Interviewer: A tryptophan sits on a strand of our target, a Dabb family protein from Microbacteriaceae, at a site bordered by helices. How does the starting nanobody meet it?

Target: MLKHIVTWKMNGETAADRAQQAGEVAAALRGMEGKIPQLKHLEVHVNELDGYDNWDVALITEFADADALAEYVVHPAHQEVVSIVKARSAGRAGVDATV

Starting nanobody: QVQLQESGGGLVQPGGSLRLSCAASGLTSFFPLMGWFRQAPGKEREFVAMILSRGRITDYADSVKGRFTISRDNGKNTVYLQMDSLKPEDTAVYYCAARELGPWDDYRDEDFDSWGQGTQVTVSS

Folding the sequences together gives this model.
């Protein structure tokens, strides 16, 4: 299985704005559940502890392989979330690893 | 650093065919966007065709639909443009272009950041 792990930093000017954006992004990510056949595991977390310069949202996903990930990338449900995240993101970091 | 090398340009009669090639090196992304643009003398560079990683998504300018086919060699990061039923208005310098994309980039944004030197295609009687 291929793990696709992503974190985002929200672009809002205040902590309250970034917290709202994180909630919106998390809801959009969770909304992919059951819509994309290649997406075998979906786990979304919003950061809860302050004072450590943590990023705001984490996504943990699993796919059968890189071809399955490529099908997910072009899936309409994923592309709608890309638009939502792009509007709210100040940064992205990711890891892809086979487990 | 991405480097792009075009080949296959030349002189052809109207109704003829050419196949352009673009060899890419330095691509590291899982999901590269590659495409073709063209520029005729005195005109702005215009989009011709694009292909997304593994050939799942292709798009064409309206003026070339049904005549041009973009394709990709799976193992070599080489992109082809098969040009059939060529017309004098297809005369231009053809440029290969590339952009590395990740899974969370919007591939519908047509911002290419790597370009080849171009290859001349001339269609004349």
């Amino acid at each position: 299985m291929l793990k696709h792990i992503v974190t985002w930093k929200m672009n809002g000017e205040t902590a309250a704005d970034r917290a709202q954006q994180a909630g919106e992004v998390a809801a959009a990510l969770r909304g992919m559940e059951g819509k994309i056949p290649q997406l075998k595991h979906l786990e979304v977390h919003v950061n809860e502890l302050d004072g450590y310069d943590n990023w705001d949202v984490a996504l943990i996903t699993e796919f059968a392989d890189a071809d399955a990930l490529a099908e997910y990338v072009v899936h309409p449900a994923h592309q709608e979330v890309v638009s939502i995240v792009k509007a709210r993101s100040a940064g992205r970091a990711g890891v892809d690893a086979t487990v | 650093q991405v480097q792009l090398q075009e080949s296959g340009g030349g002189l052809v009669q109207p109704g003829g065919s050419l196949r352009l090639s673009c060899a890419a090196s330095g691509l590291t992304s899982f999901f590269p966007l590659m495409g073709w643009f063209r520029q005729a003398p005195g005109k702005e560079r215009e989009f011709v065709a694009m292909i997304l990683s593994r050939g799942r998504i292709t798009d064409y300018a309206d003026s070339v639909k049904g005549r041009f086919t973009i394709s990709r060699d799976n193992g070599k990061n080489t992109v082809y443009l098969q040009m059939d039923s060529l017309k004098p208005e297809d005369t231009a310098v053809y440029y290969c272009a590339a952009r590395e994309l990740g899974p969370w980039d919007d591939y519908r944004d047509e911002d290419f950041d790597s370009w080849g030197q171009g290859t001349q295609v001339t269609v004349s009687s």

Designer: Numbering each chain sequentially, binder Trp104 in CDR3 lies against that residue, target Trp8, while CDR1 and CDR2 touch the helical stretch from Ala66 to Val74. All structures and binding effects here are computed, and would need confirming by experiment.

Interviewer: What does Arg108→Ser do in CDR3?

Designer: It is predicted to bind worse. Arg108 hydrogen-bonds to target Ser83, which a short serine may not reach, and the variant has no reliable pose.

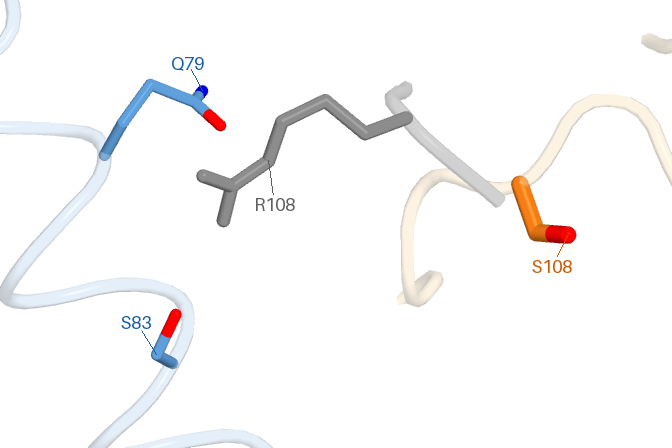
Arg108→Ser, overlaid on the earlier pose near target Gln79 and Ser83, with the old side chain gray, the new orange and the target blue. Each close-up shows one of several predicted models, with close polar atoms joined by dashes; a bond that most other predictions lack is treated as absent in the text.

Interviewer: And Phe30→Leu/Phe31→Leu/Arg54→Gln/Tyr107→Asn?

Designer: The modelled interaction gets much weaker. The original aromatics cover target Ala66, Leu69, Ala70, Val73, Val74 and Gln79, and Arg54 pairs with Asp67. The new placement is uncertain, and no single substitution can be blamed.

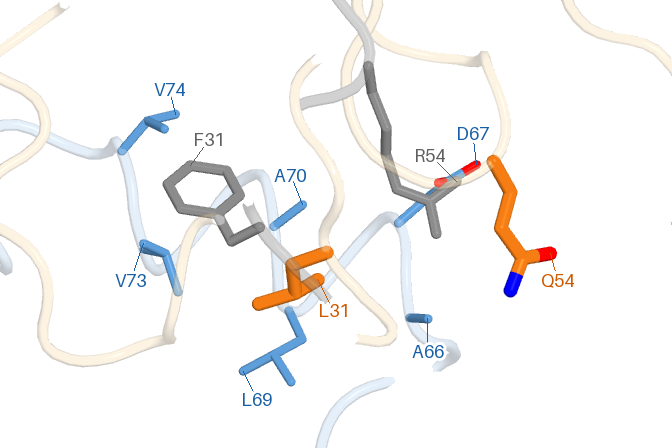
Phe31→Leu and Arg54→Gln by target Asp67, Ala70, Val73 and Val74.

Interviewer: What about Phe30→Met/Pro103→Leu/Trp104→Ile/Asp109→Tyr?

Designer: That is predicted to be strongly deleterious, with no dependable pose. Trp104 hydrogen-bonds to target His4 and nestles among Trp8, Leu29, Leu59, His78, Val81, Val82 and Arg92. Isoleucine is smaller and lacks the ring NH, though the other substitutions, including loss of Asp109's salt bridge to target Lys86, may contribute.

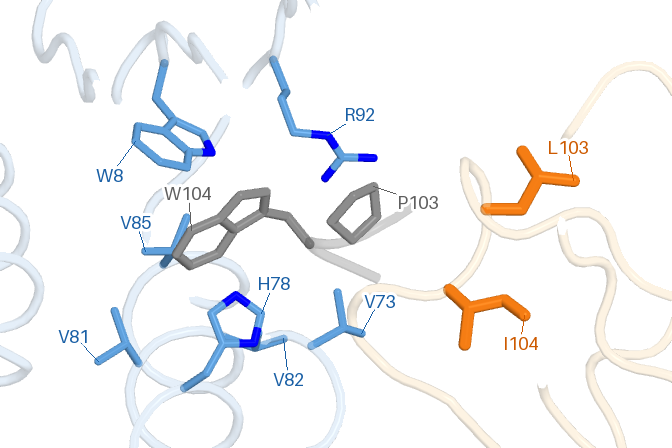
Trp104→Ile and Pro103→Leu, overlaid on the earlier pose near target Trp8, Val73 and His78.

Interviewer: How does Arg108→Gln fare?

Designer: It is expected to hurt. Glutamine can hydrogen-bond, yet no clear pose replaces the one touching target Ser83. With serine also inferior, arginine's length or charge may matter.

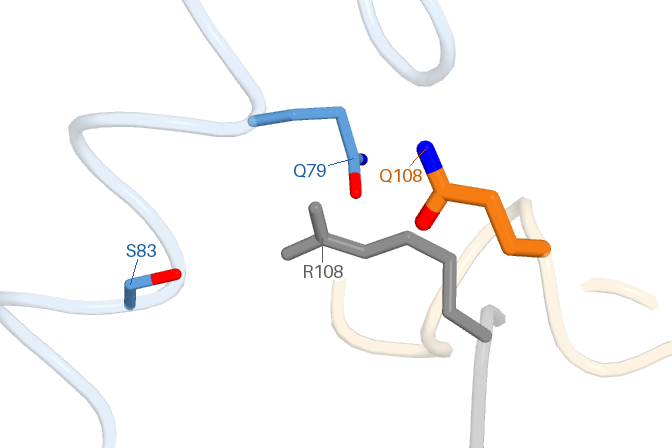
Arg108→Gln near target Gln79 and Ser83.

Interviewer: Tyr107→Leu, also in CDR3?

Designer: Inferior by the score. Leucine keeps tyrosine's contacts with target Val74 and Gln79 and adds a backbone hydrogen bond to Gln79. Binder Ile57 gains target Glu71, while Phe30 loses Ala70. These shifts don't readily explain the decline.

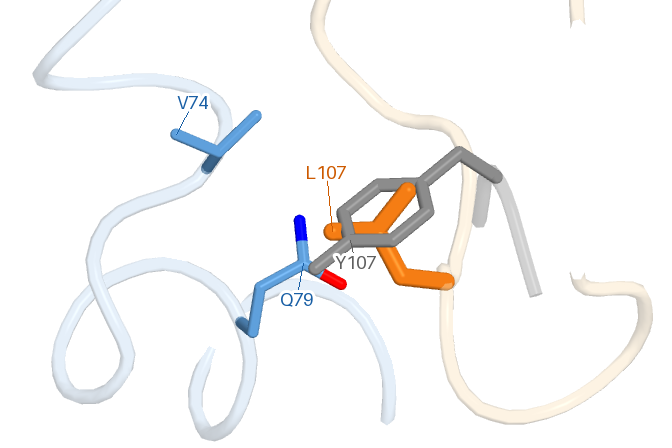
Tyr107→Leu beside target Val74 and Gln79.

Interviewer: And Tyr107→Gln?

Designer: Predicted binding is far worse, and the pose is unresolved. A flexible amide probably covers target Val74 less well than the ring does.

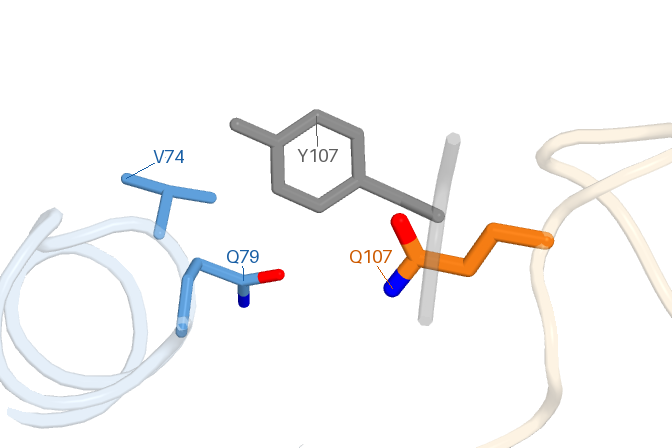
Tyr107→Gln beside target Val74 and Gln79.

Interviewer: What happens with Arg56→Lys/Pro103→Phe/Asp105→Val/Arg108→Gln?

Designer: The modelled interaction weakens sharply, leaving no trustworthy pose. Originally Arg56 pairs with target Glu71, Asp105 pairs with Arg92, and Pro103 rests on His4 and Val73. Arg108→Gln is unfavorable alone, but the others' shares are unknown.

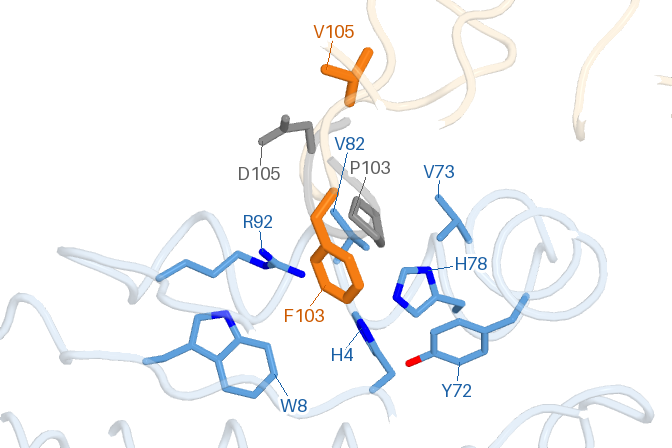
Pro103→Phe and Asp105→Val near target His4, Val73 and Arg92.

Interviewer: What of Asp109→Ser?

Designer: It is predicted to be deleterious. Neutral serine cannot form aspartate's salt bridge to target Lys86, a plausible cause, though the variant's placement is unclear.

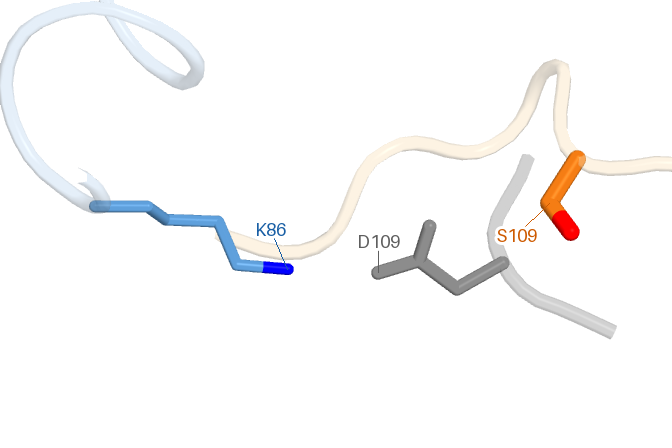
Asp109→Ser near target Lys86.

Interviewer: How about Phe31→Leu alone, in CDR1?

Designer: This variant is predicted to bind better and becomes the current lead. Leucine keeps target Val73 but gives up Val74, which binder Leu52 picks up. The smaller side chain may let both loops settle against the helix.

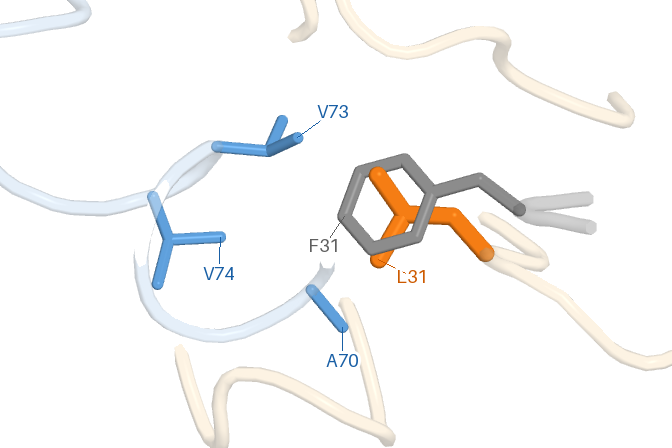
Phe31→Leu beside target Ala70, Val73 and Val74.

Interviewer: On that lead, what does Arg56→Ser do in CDR2?

Designer: It is inferior by the score. Here neither arginine nor serine touches the target consistently, and binder Trp104 gains a backbone hydrogen bond to target Arg92, so the contacts leave the decline unexplained.

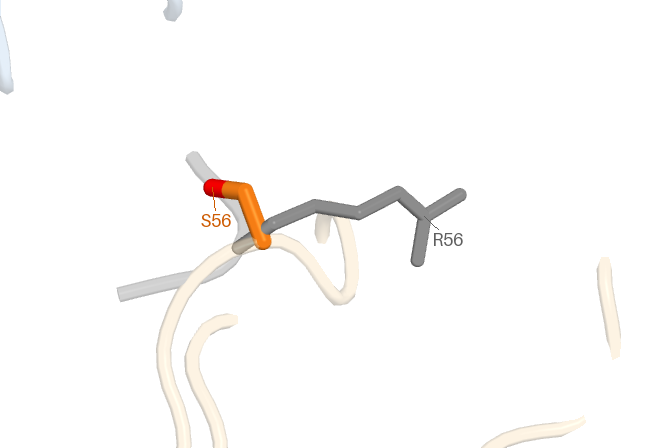
Arg56→Ser, with no target residue near enough to draw.

Interviewer: And Phe30→Tyr in CDR1?

Designer: It is expected to hurt considerably. Phe30 lies on target Leu69 and Ala70. The added hydroxyl may be hard to accommodate in this lead, but without a credible pose that is conjecture.

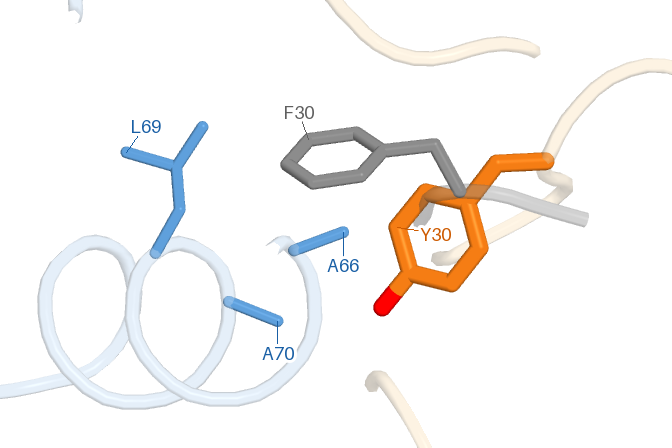
Phe30→Tyr, overlaid on the earlier pose near target Ala66, Leu69 and Ala70.

Interviewer: What about Tyr107→Val?

Designer: The modelled interaction gets far weaker, and the placement is doubtful. Tyrosine leans on target Gln79, and the short valine may not fill that space in this setting.

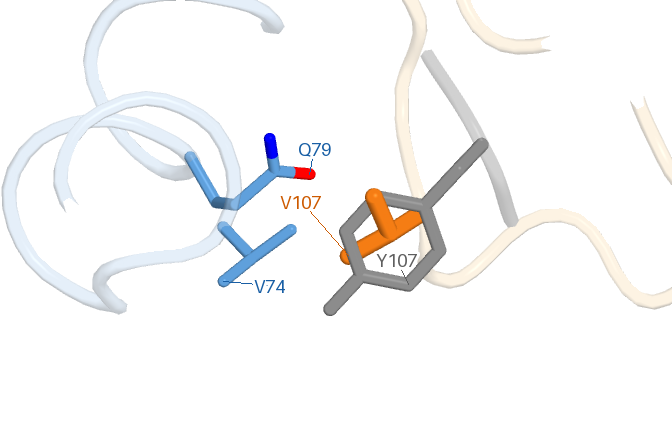
Tyr107→Val near target Val74 and Gln79.

Interviewer: And Trp104→Arg?

Designer: That is predicted to bind much worse, with no convincing pose. Tryptophan bonds to target His4 and fills a largely hydrophobic pocket, here including Val6. Arginine would probably have to bury a positive charge there, close to target Arg92.

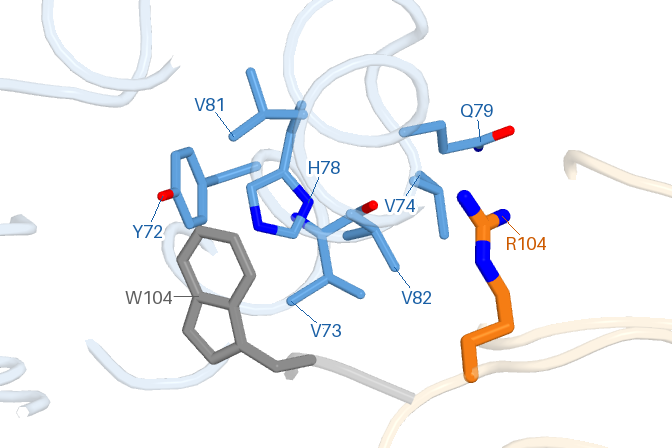
Trp104→Arg, overlaid on the earlier pose near target His78, Val81 and Val82.

Interviewer: How does Gly55→Ala/Pro103→Ile/Asp106→Glu/Asp109→Ile do?

Designer: It is far inferior by the score. Ala55 gains target Ala70, Ile103 keeps His4 and Val73, and Glu106, like the aspartate, only grazes the target. Binder Phe30 gains Ala66, and two backbone hydrogen bonds to Gln79 appear. However, the Lys86 salt bridge disappears, as does the packing of Ile57 on Val74 and Tyr107 on Gln79. Those losses may outweigh the gains.

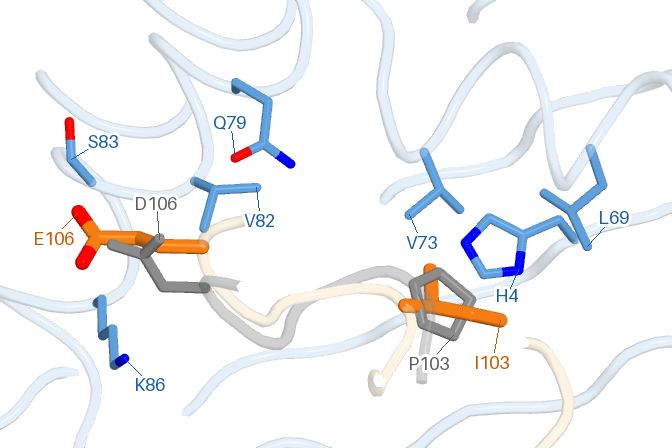
Pro103→Ile and Asp106→Glu near target His4, Val73, Gln79 and Lys86.

Interviewer: And Phe30→Tyr/Arg56→Ser/Ile57→Phe/Tyr107→Val?

Designer: The combination is predicted to be beneficial and becomes the current lead. Tyr30 hydrogen-bonds to the backbone of target Ala66 and Ala70 and packs against Ala66 and Leu69. Ser56 now bonds to Glu71, while Phe57 takes over isoleucine's contact with Val74. Val107 rests on Gln79, and both it and Asp105 make backbone hydrogen bonds there. Binder Pro103 loses Val73, and Trp104 loses Val6.

Three of these substitutions are unfavorable singly, so their effects evidently depend on one another or on Phe57. That one never appears alone, so it cannot take the credit.

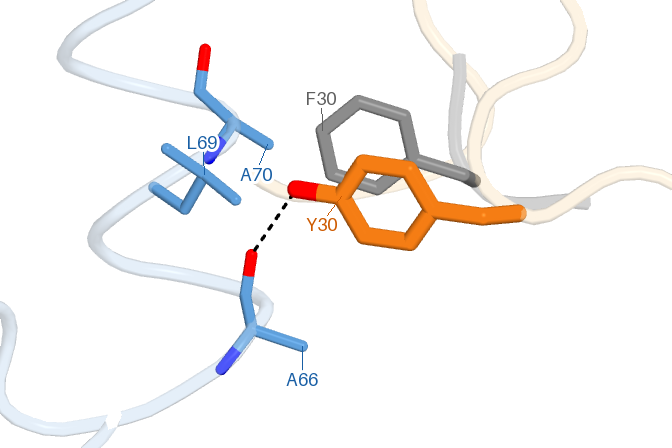
Phe30→Tyr beside target Ala66, Leu69 and Ala70.

Interviewer: What does Pro32→Tyr do in CDR1?

Designer: It is expected to help, and is carried forward. Neither residue has a lasting target contact, so any effect may be indirect, perhaps through the shape of the loop.

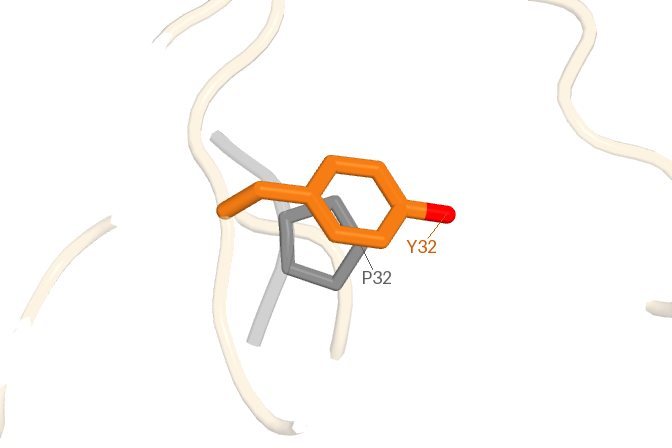
Pro32→Tyr, with no target residue near enough to draw.

Interviewer: Which design comes out best overall?

Designer: That one, carrying Phe30→Tyr/Phe31→Leu/Pro32→Tyr/Arg56→Ser/Ile57→Phe/Tyr107→Val. It is predicted to bind far better than the start, and its modelled interface is confident.

Its sequence: QVQLQESGGGLVQPGGSLRLSCAASGLTSYLYLMGWFRQAPGKEREFVAMILSRGSFTDYADSVKGRFTISRDNGKNTVYLQMDSLKPEDTAVYYCAARELGPWDDVRDEDFDSWGQGTQVTVSS

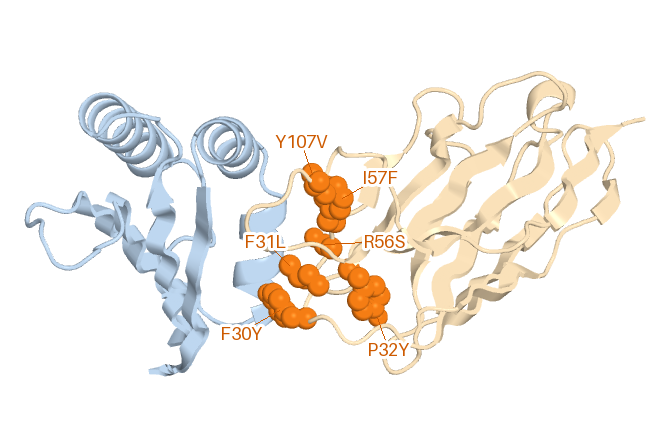
The final complex, with the target pale blue, the binder pale orange and side chains that differ from the start as orange spheres.

Interviewer: So what does this target want from a binder?

Designer: The predictions favor tryptophan at binder position 104, filling the pocket around target Trp8 and bonding to His4, with Pro103 beside it. They favor hydrophobic cover for target Ala70, Val73 and Val74, supplied by binder Leu31, Leu52, Phe57, Leu101 and Val107. Polar contacts complete the interface: Tyr30 to the helix backbone, Arg54 to Asp67, Ser56 to Glu71, and the CDR3 backbone to Gln79. Tyrosine is also preferred to proline at 32.

They disfavor arginine in the pocket, glutamine at 107, and the replacements tried for Arg108 and Asp109, although neither residue is among the best design's contacts. Tyr30, Ser56 and Val107 are favored as a set alongside Phe57, and disfavored when introduced singly.